User: A tryptophan on a strand, with tyrosines nearby, marks this site on a bacterial UBP-type domain-containing protein. What makes a nanobody suit it?

The target is: MPNETCGHIEAITDVRHAATRECAECVKTGARWMHLRTCQSCGVTLCCDSSPNRHASKHARAADHPVIASAEPGERWLYCYPDDAYAEY

The starting nanobody is: QVQLQESGGGLVQAGGSLRLSCAASGTTLGVIYDGWYRQAPGKQREWVAGIDRRGRTEYADFVKGRFTISRDNAKNTVFLQMNSLKPEDTAVYYCNRIYKSGGKLLEPWGKGTQVTVSS

The predicted pose of the binder on its target:
């Protein structure tokens, strides 16, 4: 299935990428993460749902910031949590 | 729920080849990305290669030209062909799938397969 229609994803003109390769919340406690996701509303990079703390999805819900981009090398996709939509770029 | 199982690892001489398989069980719906990663003792897990839903492939610089990722959708299996292997390729190799289901991103990992390259 190609890219899915979503107004939140369509509004993104310039994908925000991670400034550093770390979860901004996990480093405060020395916790570990598996994958990183960068919030497209505020630019923070946080850990994925396969990580113990799942900071990225919690942040998206708490801050009403709907879209993340993968911050992993070689991954060029966006995901919108409320619309359950993804797009490749 | 998708489960992943790697196979095809083993001991091989430098310069040799191995083909890793990542067999996925469960749904093929919502798949966004498949990737191969590796982890050597005492090191961080590192990305090796990936293939997106459209079939675009990308590779880490340290394997470019030597490794090829591919996917057989009929078998729900992702492959990593590893040629010209070097001792520094020795690691446990993991596959990972990113897919969406029920309004969540799901990111299962395989349990890994050991690759050992002797000089």

Expert: That tryptophan is the target's Trp77, initially touched by the binder's CDR1 and CDR3. Numbering runs sequentially along each chain, without an antibody scheme. All structures and binding outcomes here are computational predictions, presumably reasonable but not measured.

User: What do V31I, Y33N, R53S and K104R do?

Expert: The variant is expected to be a stronger binder and becomes the best design so far. In CDR1, the smaller Asn33 keeps contact with target Glu75 but leaves Gly74 and Trp77. In CDR2, Ser53 gives up arginine's packing on target Met1 and Tyr86, while hydrogen bonding to Tyr86 and Glu88. Binder Ile31 only grazes the target, and Arg104 nears a like charge. No single mutation can take the credit.

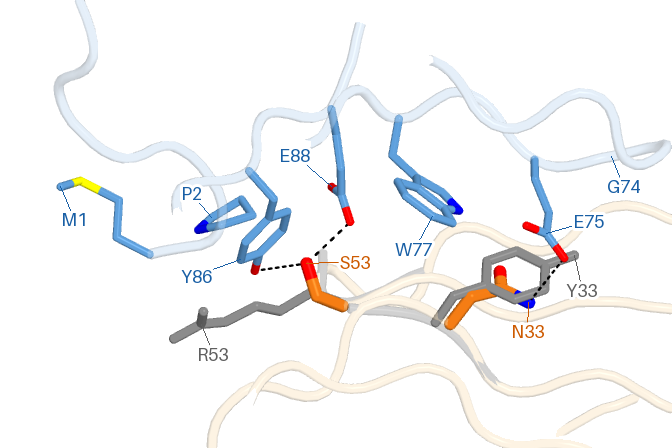
R53S and Y33N near target Glu75, Tyr86 and Glu88, with old side chains gray, new ones orange and target residues blue. Only one of the repeated predictions is pictured each time, with dashes for its possible hydrogen bonds; the discussion ignores those that don't recur across predictions.

User: What about E58Y, I98T and K100R?

Expert: Predicted binding is about the same, so they are not kept. Binder Tyr58 adds packing on target Arg76, and Thr98 still touches Trp77. Binder Arg100 retains lysine's salt bridge to target Glu4 but loses its packing on Asp84.

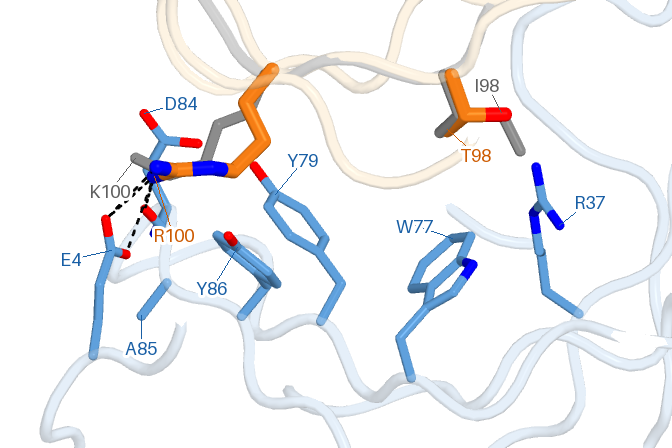
K100R and I98T near target Glu4, Trp77 and Tyr86.

User: And G30N, K100F and S101G?

Expert: A stronger binder is expected, and all three carry forward. In CDR3, Phe100 gives up the salt bridge to target Glu4 and packs on Asp84 and Tyr86. A ring may suit this aromatic patch, though the step does not isolate it. Binder Asn30 brushes target Tyr86, and Gly101 makes no lasting contact.

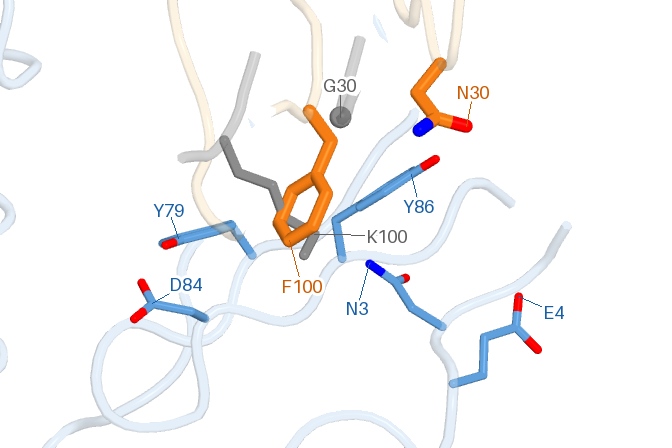
K100F and G30N near target Asp84 and Tyr86.

User: How do I32R, E58D and N96D fare?

Expert: This is expected to be a far weaker binder, and the model cannot place it reliably. Binder Ile32 had rested on target Trp77 and Tyr86, where a charge may fit poorly. The shorter Asp58 might not reach target Arg76, and Asp96 alters a hydrogen-bond partner of target His35.

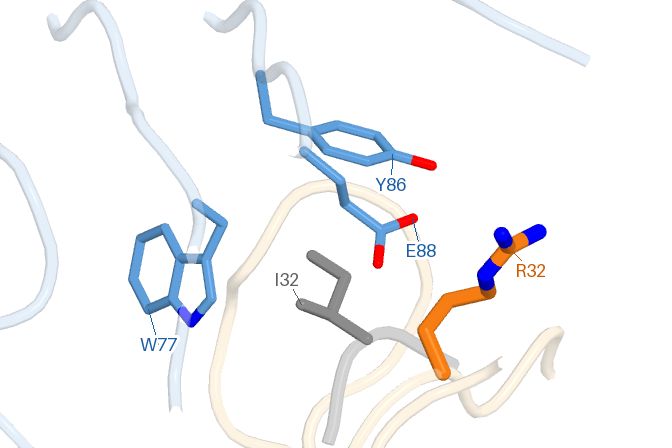
I32R laid onto the earlier pose, near target Trp77, Tyr86 and Glu88.

User: What does E107D do alone?

Expert: It is expected to be an equally strong binder, and Glu107 stays. The shorter CDR3 acid still forms a salt bridge with target Arg37 and hydrogen bonds with His35 and Ser50, suggesting that either length serves.

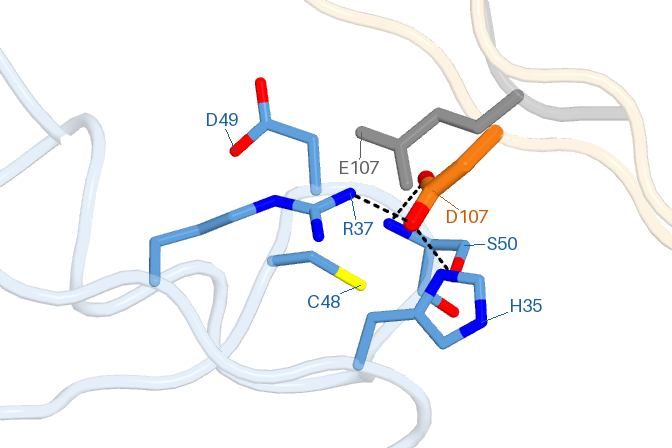
E107D near target His35, Arg37 and Ser50.

User: And L106Q?

Expert: This one is expected to be a stronger binder and is now the best design so far. Neither side chain at this CDR3 position steadily touches the target. However, binder Phe100 gains packing on target Tyr79, and the backbone of binder Leu105 hydrogen bonds to the same tyrosine, while binder Glu107 loses its bond to target His35. The benefit may come indirectly, through loop shape.

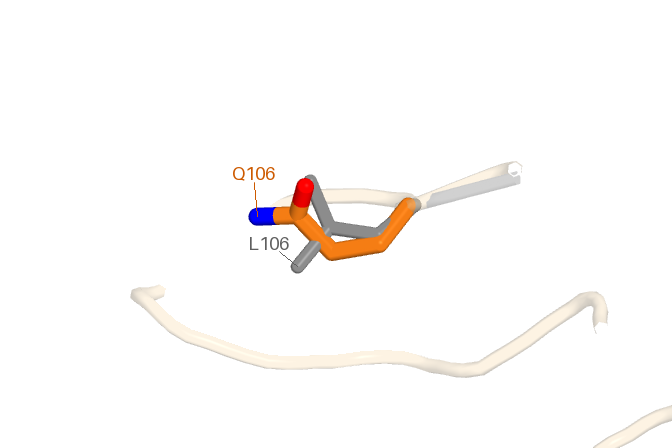
L106Q, with no target residue close enough to be drawn.

User: What follows from N30G, E58Y and G103L?

Expert: Expect a far weaker binder, with no dependable predicted pose. Tyrosine removes the binder's salt bridge from position 58 to target Arg76, but an earlier variant tolerated it. Positions 30 and 103 had only skimmed the target, so replacing Gly103 may instead strain CDR3.

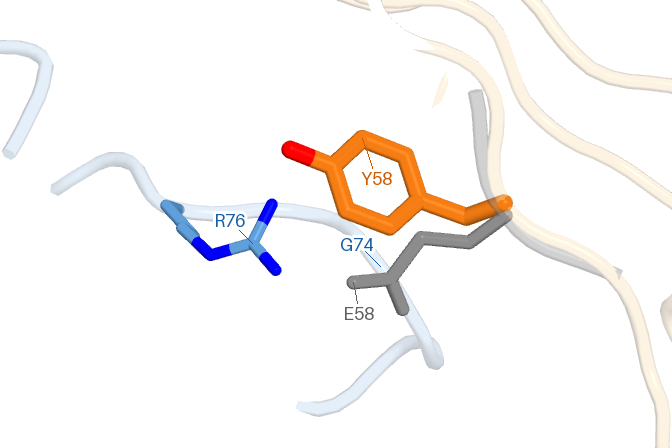
E58Y laid onto the earlier pose, near target Gly74 and Arg76.

User: What about I32M, E58W, G103Y and E107L?

Expert: The result is expected to be a much weaker binder, and its placement is uncertain. The binder loses the acids that paired with target Arg76 and Arg37, the branched side chain on Trp77, and a flexible glycine. Any of these could matter.

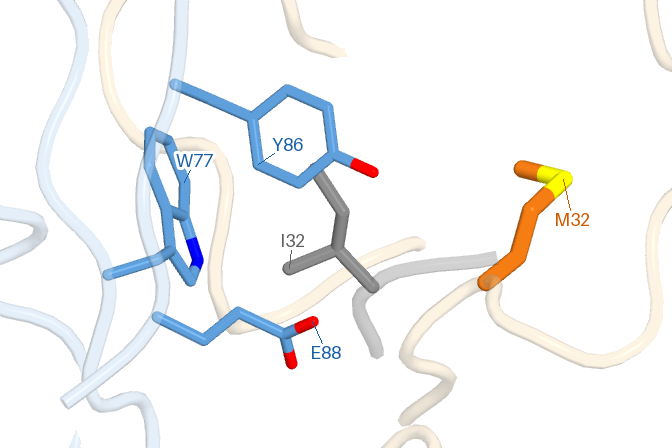
I32M laid onto the earlier pose, near target Trp77, Tyr86 and Glu88.

User: And L29I, I32L, S53R and F100K?

Expert: Together they are expected to make a far weaker binder, without a trustworthy pose. Binder Arg53 and Lys100 both appeared in the docked starting design, and Leu29 had no steady contact. Leucine's different branching at 32 may fit target Trp77 and Tyr86 poorly, but that is unproven.

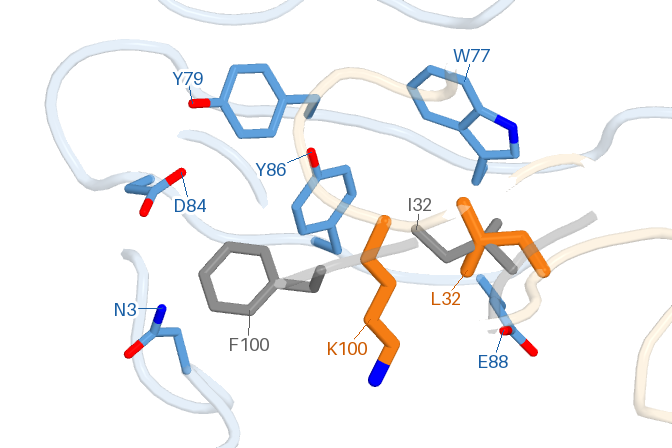
I32L and F100K near target Trp77, Tyr79 and Tyr86.

User: How about N33F, I98G and L105I?

Expert: A much weaker binder is expected, and the model settles on no clear pose. Phenylalanine cannot make binder Asn33's hydrogen bond to target Glu75. The CDR3 mutations remove one side chain covering target Trp77 and reshape another, plausibly loosening that hydrophobic contact.

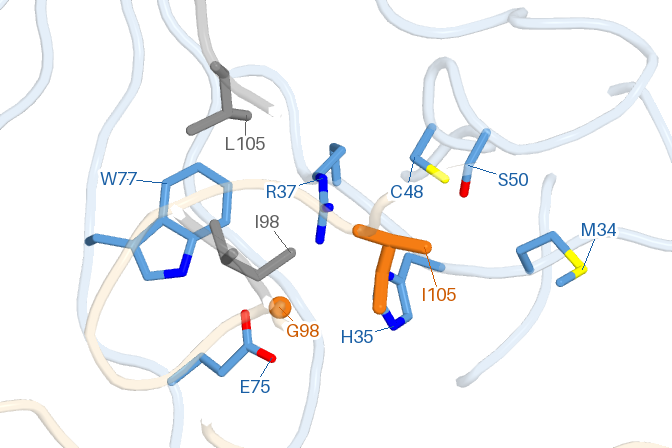
L105I and I98G laid onto the earlier pose, near target Glu75 and Trp77.

User: What do E58K, R104H and L105R give?

Expert: They give what is expected to be a far weaker binder, with no reliable docking. Binder Lys58 would face target Arg76 with a like charge, and Arg105 puts a charge where leucine lay against Trp77 and Tyr79. Binder Arg104 had made only glancing contact.

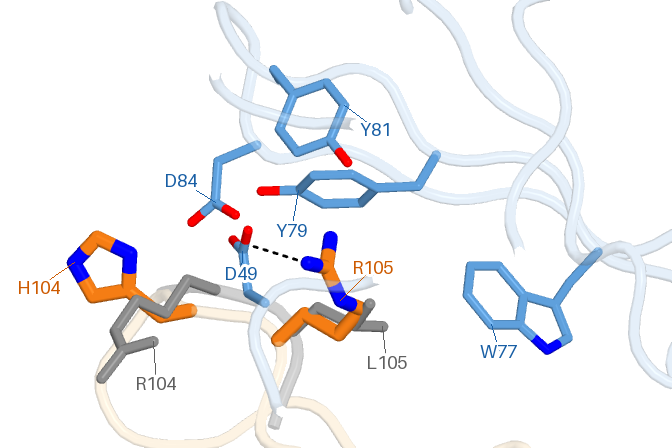
L105R and R104H near target Trp77, Tyr79 and Asp84.

User: And I31V, N33D, S53R and E58Y?

Expert: This variant is expected to be a much weaker binder, and it docks differently. Binder Asp33 leaves target Glu75 for Met34, His35 and Ser50, perhaps because the two acids repel. Binder Arg53 loses serine's bond to target Glu88, and Tyr58 moves from Arg76 to Met34. Position 31 still has no steady contact.

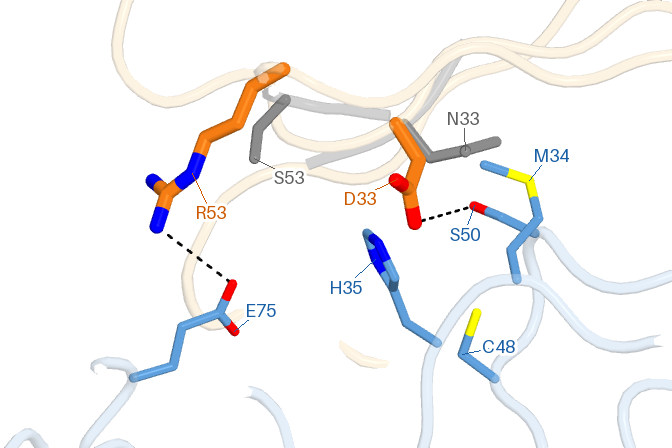
N33D and S53R, with the old binder laid onto the new pose, near target Met34, His35 and Glu75.

User: What about I31V, N33Y, E58R and R104K?

Expert: It is expected to be a far weaker binder. Binder Arg58 replaces a salt bridge to target Arg76 with a like-charge approach, a plausible cause. The other three restore starting residues, with binder Tyr33 packing on target Gly74 and Glu75 but lacking asparagine's hydrogen bond.

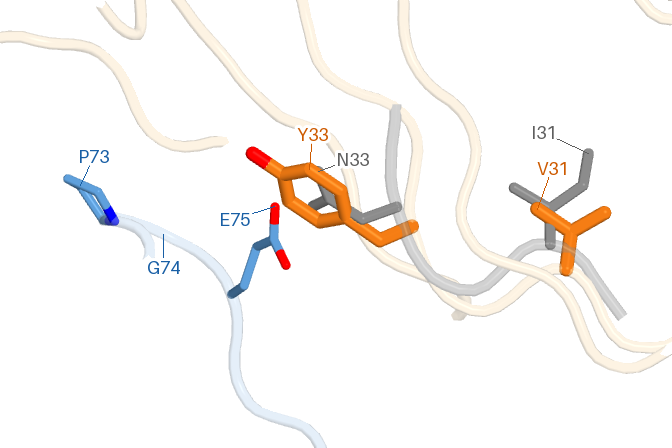
N33Y and I31V near target Gly74 and Glu75.

User: How do N30G, I32L, R56K and F100M turn out?

Expert: The prediction is a much weaker binder whose position is unresolved. Binder Ile32 and Phe100 both packed on target Tyr86, so reshaping them together may undo that fit. Binder Lys56 keeps the positive charge that sat near target Arg76, and Asn30 had been marginal.

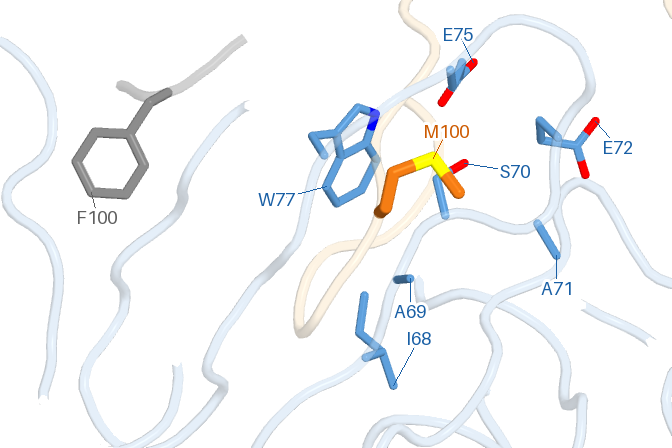
F100M laid onto the earlier pose, near target Glu72, Glu75 and Trp77.

User: What does R104S do alone?

Expert: That is expected to be a weaker binder. Both side chains merely brush target Tyr79 and Asp84, but neighboring binder Leu105 loses its backbone hydrogen bond to Tyr79. Arginine may help hold CDR3 in shape.

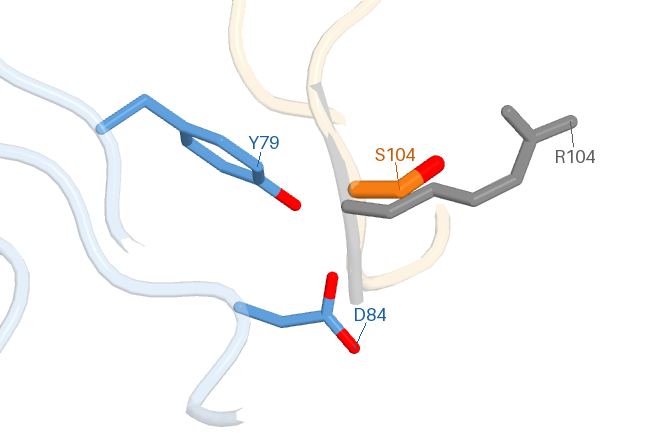
R104S near target Tyr79 and Asp84.

User: And D52Q?

Expert: A weaker binder is expected. In CDR2, aspartate hardly reached target Arg76, whereas glutamine hydrogen bonds to its backbone and to Glu88. Elsewhere, binder Ile32 loses target Glu88, and framework Tyr37 and Arg45 lose target Glu72 and Met34. The new bonds may come at the expense of the wider fit.

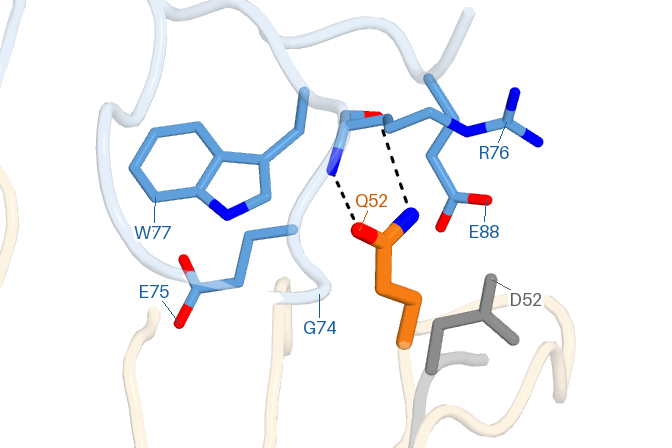
D52Q near target Arg76 and Glu88.

User: What about D52E, F100L and G103L?

Expert: These are expected to yield a far weaker binder, in a shifted pose. Binder Glu52 bonds to the backbone of target Arg76 but brings its negative charge close to Glu88. Binder Leu100 loses target Asp84, and Leu103 moves onto Trp77 and Tyr79. Repulsion or the added bulk could explain the shift.

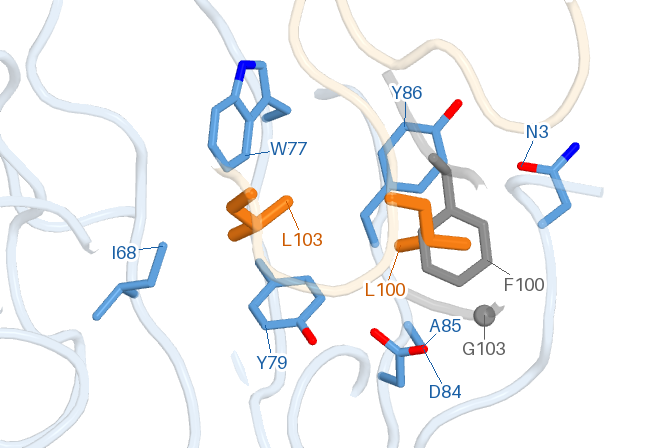
F100L and G103L near target Trp77, Tyr79 and Tyr86.

User: And N33I, S53Y and F100K?

Expert: The variant is expected to be a much weaker binder, and its pose shifts. Binder Ile33 cannot hydrogen bond to target Glu75, and Lys100 keeps only Tyr86 of phenylalanine's partners. Binder Tyr53 still bonds to target Glu88, but the salt bridge from binder Glu58 to target Arg76 disappears.

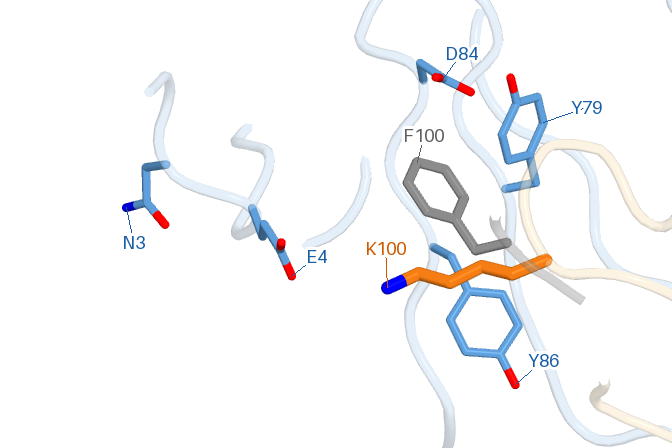
F100K near target Tyr79, Asp84 and Tyr86.

User: Which design is best overall?

Expert: The one completed by L106Q, which also carries G30N, V31I, Y33N, R53S, K100F, S101G and K104R. It is expected to be a far stronger binder than the start, and its interface is modelled confidently.

Its sequence is: QVQLQESGGGLVQAGGSLRLSCAASGTTLNIINDGWYRQAPGKQREWVAGIDSRGRTEYADFVKGRFTISRDNAKNTVFLQMNSLKPEDTAVYYCNRIYFGGGRLQEPWGKGTQVTVSS

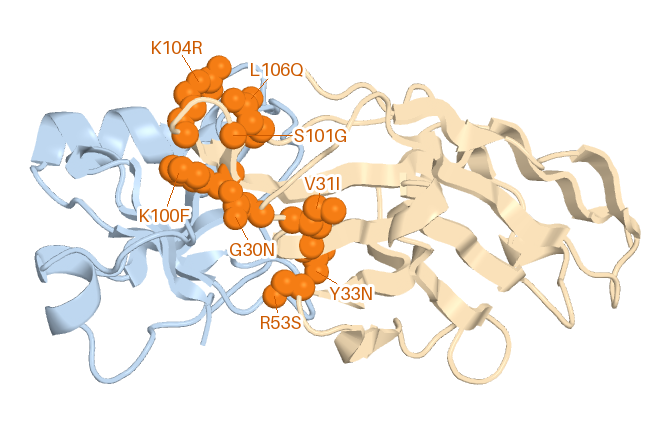
The final complex, with the target pale blue, the binder pale orange and side chains that differ from the start as orange spheres.

User: What does this target want from a binder?

Expert: The predictions favor hydrophobic cover for target Trp77, Tyr79 and Tyr86, supplied by binder Ile32, Ile98, Phe100 and Leu105. Around it, they favor small, neutral hydrogen-bonding residues, binder Asn33 and Ser53, facing target Glu75 and Glu88. Either acid suits binder position 107 opposite target Arg37, and Glu58 complements target Arg76, though tyrosine passed in one combination. Binder Tyr37, Asn96 and Trp109 hold target His35, while Arg104 and Gln106 seem to help indirectly.

They disfavor lengthening binder Asp52, a positive charge at 58, an acid at 33, bulk at 103 and replacing Ile32. Of these warnings, only the one about position 52 rests on an isolated mutation, so the others are tentative.